The target is an SGNH hydrolase-type esterase domain-containing protein from the zebra mussel, Dreissena polymorpha, and the sequence shown may be a single domain of it.

Target: MAKVVLFGDSYIKRLCFFCDERKGLHVPYSVKWYGQCGLRTDRMNTDLYGKMLKEKGDIVIVAVGGNDITPTSQPKEIVRRITEIVNDISRNGCEHVYITEILTRGNFSKCPGLQKIVFDRQRIKINKCLAKTFKNNFLKFPDFIILNNEIPYRLCQRSGSFGEPYPGKQRHAQVSVSTTKTHM

Starting design, a 68-residue minibinder: SKESFKEFIRAAANGDNSPLYGFLVVVMKAILRAKGLDELEKKAEKVFNDKDDEDMDKFLDEFFEALE

In silico complex, binder last:
């Protein structure tokens, strides 16, 4: 049976927890989950990473980079580290290695010096570089995304349909992941 | 099973689990792309942005058939 391996931060852990409540993902693949709350590419958990590599996944989906963004971080360095991770996974026998786009965020309480505008400026730069570097190995999320920590929003654009509780303001939906709810 | 996955997708689409729904779509896209099923992948993007139940059910039938 072909094997899907998911590697990433708290988003991967949240997905794993949700799937466990339903006895798995229910795709005709063996699915393995390697997630760590707060995972950064410059502070890699070598035990988790090594276990993930040992799976020899046929399809590996990498969802990292969001926690790397700080007020002083450099987008090019984050892209370099992600590129080395993807290349290393490929060199370890995984045929299809994908990197997901970094989603926007609605809650910065765990990073009090990090402003949303600074985060999104770096995020957009990183995502553009990832798309250029990885082409078909870069995965975009659908337009539909909900903000978990402010107001649920959708990125699926229909005129006037997105996520504003009162007329007159437009907000892009943001994804926020609580690391304390899905820690296992 | 296919029916369990359909229920799973619907539950994720209708709740506060929108990031989860997005990631489920990404997993399907990765699988289709790995198998070289480009037209089905393009269909997935449209179907799951539109979230029409009939179109999603039809797509998921095609998805599981393609994985056989």
């Amino acid at each position: 049976m072909a094997k899907v391996v998911l590697f990433g931060d708290s988003y991967i852990k949240r997905l794993c927890f949700f799937c466990d409540e339903r006895k798995g993902l229910h795709v005709p693949y063996s699915v393995k989950w390697y997630g760590q709350c707060g995972l950064r590419t410059d502070r890699m958990n070598t035990d988790l990473y090594g276990k993930m590599l040992k799976e020899k996944g046929d399809i590996v989906i990498v969802a990292v980079g969001g926690n790397d963004i700080t007020p002083t971080s450099q987008p090019k360095e984050i892209v370099r580290r992600i590129t080395e991770i993807v290349n290393d996974i490929s060199r370890n026998g995984c045929e299809h290695v994908y990197i997901t786009e970094i989603l926007t965020r609605g809650n910065f309480s765990k990073c009090p010096g990090l402003q949303k505008i600074v985060f999104d400026r770096q995020r957009i730069k990183i995502n553009k570089c990832l798309a250029k570097t990885f082409k078909n190995n870069f995965l975009k999320f659908p337009d539909f995304i909900i903000l978990n920590n402010e107001i649920p929003y959708r990125l699926c654009q229909r005129s006037g349909s997105f996520g504003e509780p009162y007329p007159g303001k437009q907000r892009h939906a943001q994804v926020s992941v609580s690391t304390t709810k899905t820690h296992m | 099973s296919k029916e369990s996955f359909k229920e799973f997708i619907r539950a994720a689409a209708n709740g506060d689990n929108s990031p989860l729904y997005g990631f489920l779509v990404v997993v399907m896209k990765a699988i289709l792309r790995a198998k070289g099923l480009d037209e089905l992948e393009k269909k997935a993007e449209k179907v799951f942005n539109d979230k029409d139940d009939e179109d999603m059910d039809k797509f998921l039938d095609e998805f599981f058939e393609a994985l056989e």

The site on the target is largely hydrophobic. It combines a helical face (Tyr11, Leu15, Phe18), strand residues (Ile59, Ile61, Tyr98) and loops running from Gly24 to Tyr29 and from Lys135 to Phe144. The binder lays its second helix across this surface, with its other helices reaching the flanks.

All complexes described here are computer models, and every binding outcome is predicted from them rather than measured. Each variant makes one substitution in the template, the best design up to that point, and is compared with it.

## Lys51→Glu

The first variant replaces Lys51, in a binder loop, with glutamate, and predicted binding is essentially unchanged. The lysine lies against the target's Phe144, whereas the glutamate forms a salt bridge with the target's Arg154. Binder Leu24 also loses contact with target Leu25. Exposed charge pairs compete with water, which may be why the new one brings no net gain. The template keeps Lys51.

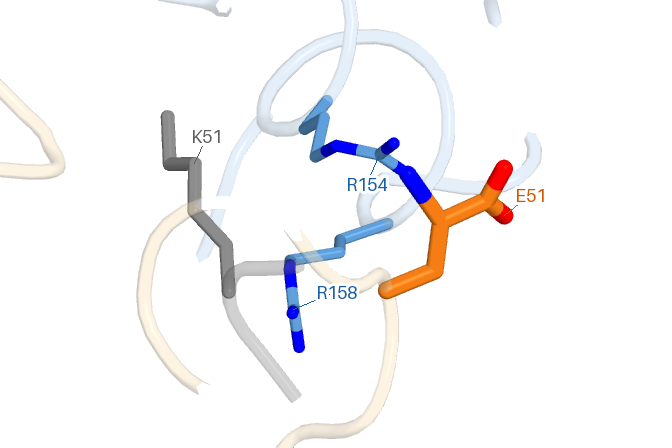
Lys51→Glu near target Arg154 and Arg158, with the old binder laid onto the new pose, the old side chain in gray, the new one in orange and target residues in blue. These views use one predicted model apiece and draw its polar contacts as dashes; a bond that most other predictions lack is treated as absent in the text.

## Phe23→Val

With valine in place of Phe23, in the binder's second helix, predicted binding stays about the same. The phenylalanine reaches into a hydrophobic pocket formed by the target's Tyr11, Ile12, Leu15, Ala63 and Phe141. Valine reaches only Leu15. Since so much contact can go without a clear cost, the ring may be an imperfect fit. The template does not change.

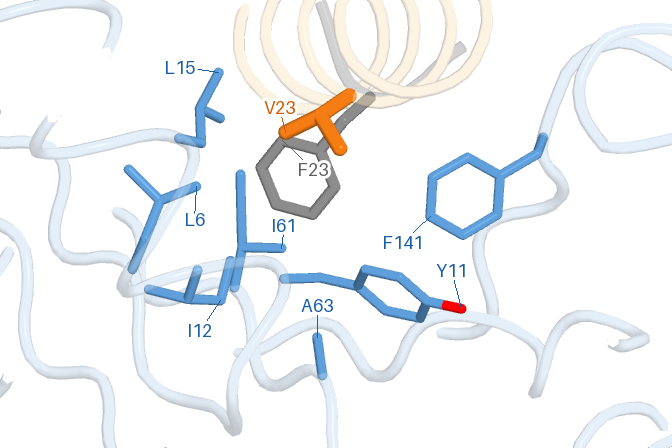
Phe23→Val among target Tyr11, Ile12, Leu15, Ala63 and Phe141.

## Ser18→Gly

Changing Ser18 to glycine, near the start of the second helix, makes no appreciable difference to predicted binding. Serine only grazes the target's Phe144 and Ile145, and glycine grazes Ile145 alone. The contact between binder Leu24 and target Leu25 also drops out. The serine side chain appears to contribute little, but removing it offers nothing, so it stays.

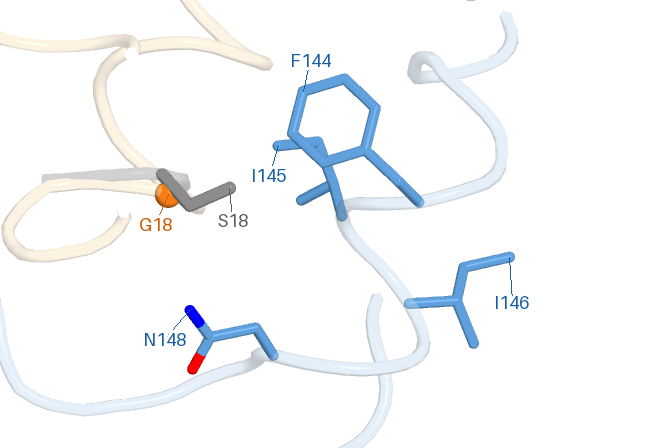
Ser18→Gly beside target Phe144 and Ile145.

## Val25→Phe

Val25→Phe, also in the second helix, leaves predicted binding about level. Both side chains rest on the target's Pro142, so the larger ring finds no additional partner. Elsewhere, binder Lys29 gains contact with target Leu139, while binder Leu24 and Asn49 lose their packing against target Leu25 and Asp143, respectively. Valine is retained.

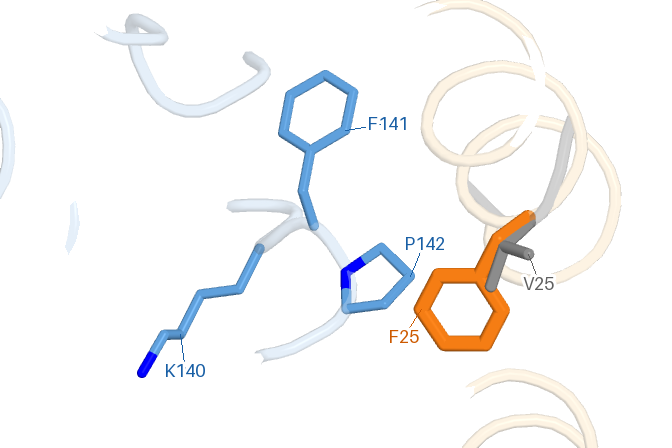
Val25→Phe next to target Lys140, Phe141 and Pro142.

## Phe23→Ile

When Phe23 becomes isoleucine, predicted binding is improved. Isoleucine keeps the ring's contacts with the target's Ile12, Leu15 and Phe141, while giving up Tyr11 and Ala63. It is one carbon larger than valine, which reaches only Leu15. A plausible reading is that isoleucine spans the pocket better than valine and sits in it more comfortably than a rigid aromatic ring. This variant becomes the template.

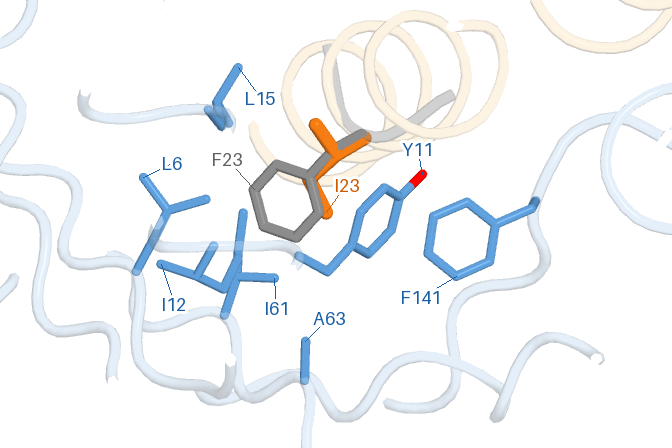
Phe23→Ile among target Tyr11, Ile12, Leu15, Ala63 and Phe141.

## Val25→Ser

Serine at binder position 25 leaves predicted binding effectively unchanged. Like valine, it touches the target's Pro142. Binder Ile31 and Phe63 pick up target Val4 and Pro28, respectively, while binder Ser4, Phe8 and Asn49 each lose some packing. Large aromatic and small polar side chains are both tolerated here, suggesting that position 25 is only loosely constrained. Val25 remains.

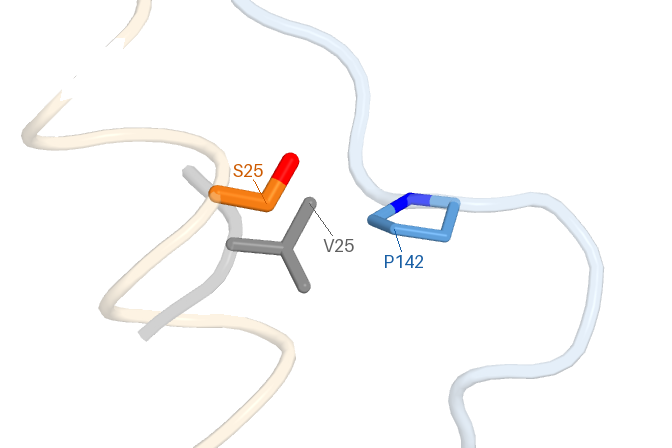
Val25→Ser against target Pro142.

## Phe8→Gln

Predicted binding holds steady when Phe8, in the binder's first helix, is replaced by glutamine. In the template, the ring contacts the target's Phe18, Arg22, Leu25 and His26. Glutamine keeps Leu25 and His26 and donates hydrogen bonding to the target backbone at Gly24 and His26. Binder Tyr21 also loses target Phe144. The polar bonds may roughly repay the lost hydrophobic contact, and the substitution is not adopted.

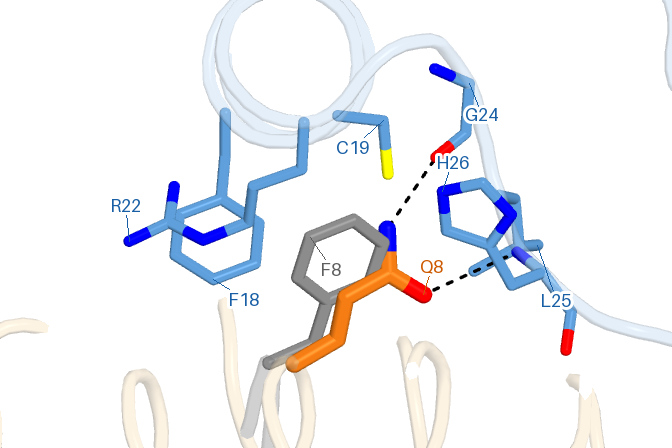
Phe8→Gln near target Phe18, Arg22, Gly24, Leu25 and His26.

## Lys51→Leu

Putting leucine at loop position 51 reduces predicted binding. Leucine lies against the target's Phe144 just as lysine does, so the contacts do not explain the decline. Because lysine and glutamate perform similarly here, this position may prefer a charged, water-compatible side chain to a purely hydrophobic one. Lys51 is kept.

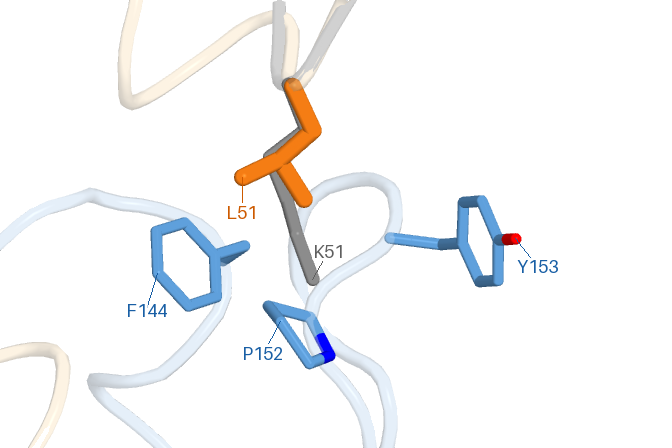
Lys51→Leu near target Phe144, Pro152 and Tyr153.

## Ile31→Met

The variant with Ile31→Met, in the second helix, shows reduced predicted binding. Isoleucine contacts the target's Tyr29, and the longer methionine reaches both Tyr29 and Val27. Meanwhile, binder Phe8 loses target His26. Methionine is flexible and costs more to hold in one conformation, which could outweigh its extra reach. The template keeps isoleucine.

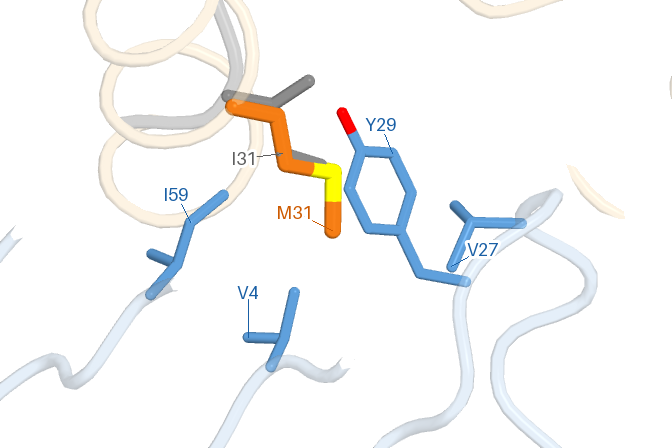
Ile31→Met near target Val4, Val27, Tyr29 and Ile59.

## Leu24→Pro

Proline in place of Leu24 lowers predicted binding. Either residue touches the target's Leu25, and elsewhere binder Leu20 gains target Arg14 as binder Tyr21 loses target Phe144. The likelier cause lies in the backbone. Proline lacks the amide hydrogen that a helix needs for its internal bonding, and here it falls within the main binding helix. Leu24 stays.

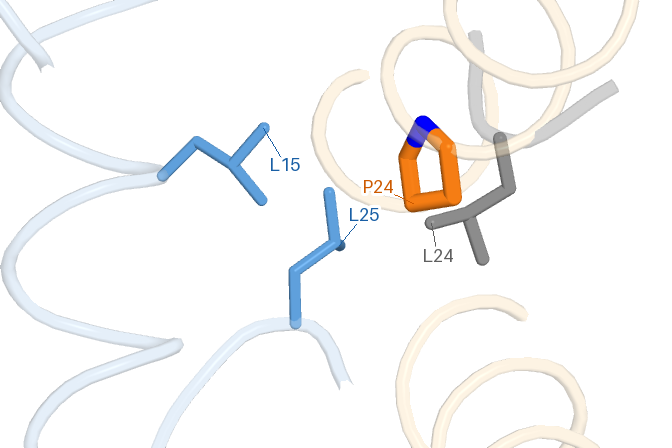
Leu24→Pro beside target Leu15 and Leu25.

## Phe8→Pro

With Phe8→Pro, predicted binding is reduced. Of the ring's partners on the target, proline retains only His26, losing Phe18, Arg22 and Leu25. Unlike glutamine, it supplies no hydrogen bonds in return, and it probably disturbs the binder's first helix too. The substitution is discarded.

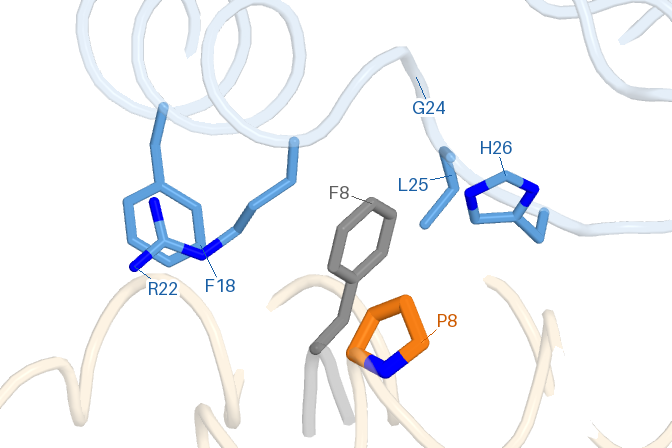
Phe8→Pro near target Phe18, Arg22, Leu25 and His26.

## Ala34→Lys

Replacing Ala34 with lysine, late in the second helix, has little effect on predicted binding. Both residues contact the target's Ile59 and His96, and both hydrogen-bond to target Tyr98 through their own backbone, an interaction that needs no particular side chain. Small shifts elsewhere, including a new hydrogen bond from binder Ser4 to target His26, yield no net benefit. Alanine remains in the template.

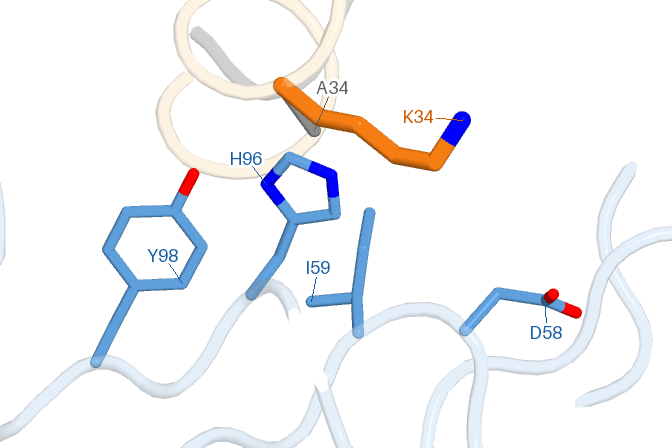
Ala34→Lys near target Asp58, Ile59, His96 and Tyr98.

## Ala30→Ile

Ala30→Ile, one helical turn earlier, sharply reduces predicted binding. Alanine's methyl group sits against the target's Ile61 and Tyr98. The variant cannot be placed reliably on the target, so its contacts cannot be read. Most likely the helix lies so close to the target's strands here that a branched side chain has no room. Ala30 is retained.

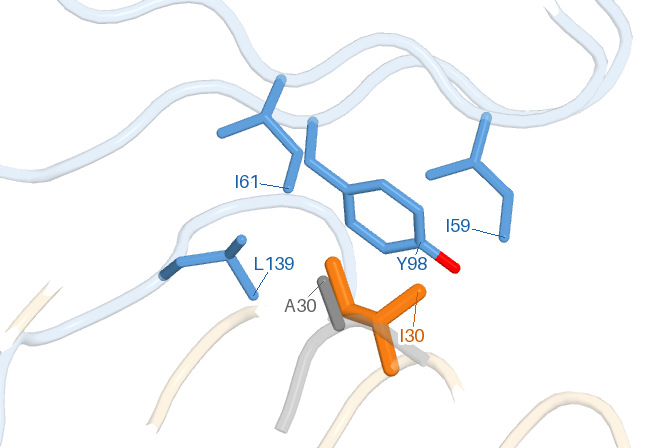
Ala30→Ile near target Ile59, Ile61, Tyr98 and Leu139.

## Tyr21→His

Histidine at position 21 of the second helix gives reduced predicted binding. It contacts the target's Phe144, as tyrosine does. Binder Ala12 and Asn17 even gain target Phe18, and binder Leu20 gains target Arg14, so the contacts offer no clear explanation. The smaller, more polar ring may be a poorer partner for phenylalanine. The template keeps Tyr21.

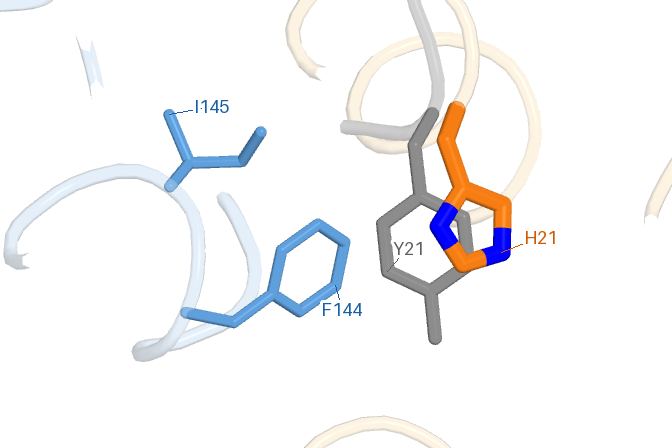
Tyr21→His beside target Phe144 and Ile145.

## Phe8→Leu

Substituting leucine for Phe8 improves predicted binding. Leucine keeps the target's Phe18, Arg22 and Leu25 and exchanges His26 for Cys19. Nearby, binder Ala11 and Ala12 now meet target Phe18, and binder Leu20 reaches target Arg14.

The more compact side chain may let the first helix settle closer to the target's helical face. Leucine also favors helix formation, unlike proline, and preserves hydrophobic contact that glutamine gives up. This variant is the new template, carrying both Leu8 and Ile23.

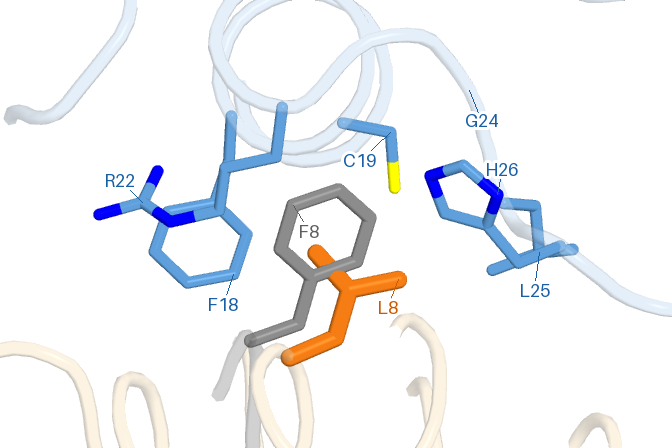
Phe8→Leu near target Phe18, Cys19, Arg22, Leu25 and His26.

## Leu20→Thr

After Leu20→Thr, early in the second helix, predicted binding is much as before. Leucine touches the target's Arg14, Leu15 and Phe18, while the shorter, more polar threonine touches only Phe18. The lost contacts apparently carry little weight, perhaps because binder Leu8 and Ile23 still cover this helical face. Leu20 stays.

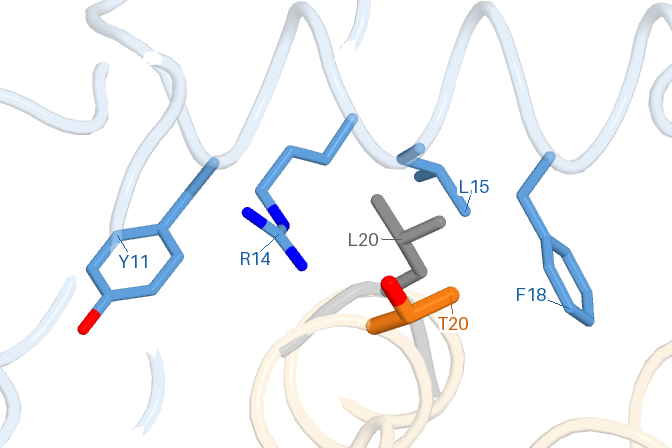
Leu20→Thr near target Tyr11, Arg14, Leu15 and Phe18.

## Val27→Ile

Lengthening Val27 to isoleucine, midway along the second helix, leaves predicted binding essentially unchanged. Valine contacts the target's Ile61, and isoleucine adds the target's Leu6 and Leu25. There seems to be space for another carbon, but filling it brings no clear advantage. The template keeps valine.

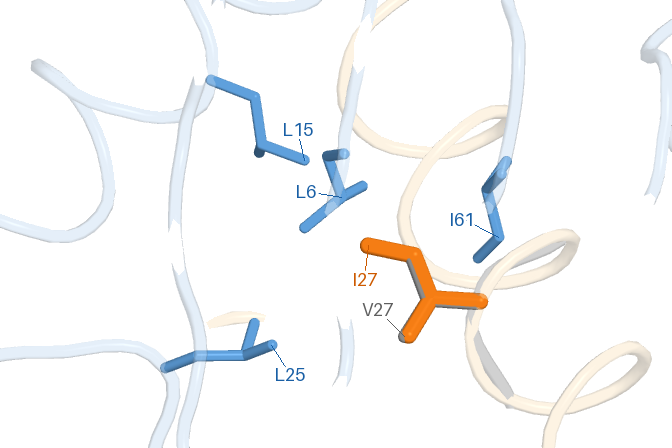
Val27→Ile among target Leu6, Leu15, Leu25 and Ile61.

## The resulting design

The best design overall carries Phe8→Leu and Phe23→Ile. Its predicted binding is greatly improved over the starting design, and its interface is modeled with confidence.

Final design: SKESFKELIRAAANGDNSPLYGILVVVMKAILRAKGLDELEKKAEKVFNDKDDEDMDKFLDEFFEALE

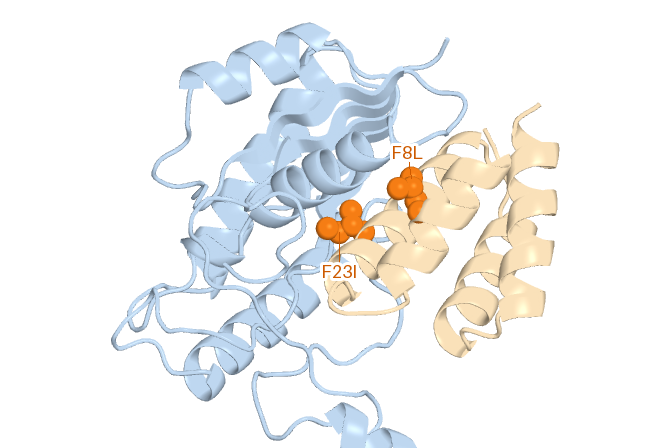
The whole final complex, with the target in pale blue, the binder in pale orange and the side chains that differ from the start as orange spheres.

## What this target wants from a binder

The predictions favor an unbroken helix across the hydrophobic site, with medium-sized aliphatic side chains at two key places. Isoleucine suits binder position 23, which in the final model meets target Tyr11, Leu15 and Phe141. Leucine suits position 8, against target Phe18, Cys19, Arg22 and Leu25. Both outperform phenylalanine in the models, so fit appears to matter more than bulk.

The models also favor a small residue at binder position 30, opposite target Ile61 and Tyr98, along with isoleucine over methionine at 31 and tyrosine over histidine at 21. Binder positions 18, 20, 25, 27 and 34 accept the alternatives tried, with no predicted gain.

Other contacts in the final model go untested. Binder Phe5, Val26, Phe64 and Leu67 supply hydrophobic packing against the target's loops. Binder Lys29, Arg33 and Asn49 hydrogen-bond to the target backbone between Asn136 and Asp143.

The predictions argue most strongly against a bulky residue such as isoleucine at binder position 30. They also disfavor proline at helical positions 8 and 24, and leucine in place of a charged residue at 51. An added contact or salt bridge does not by itself mean better predicted binding.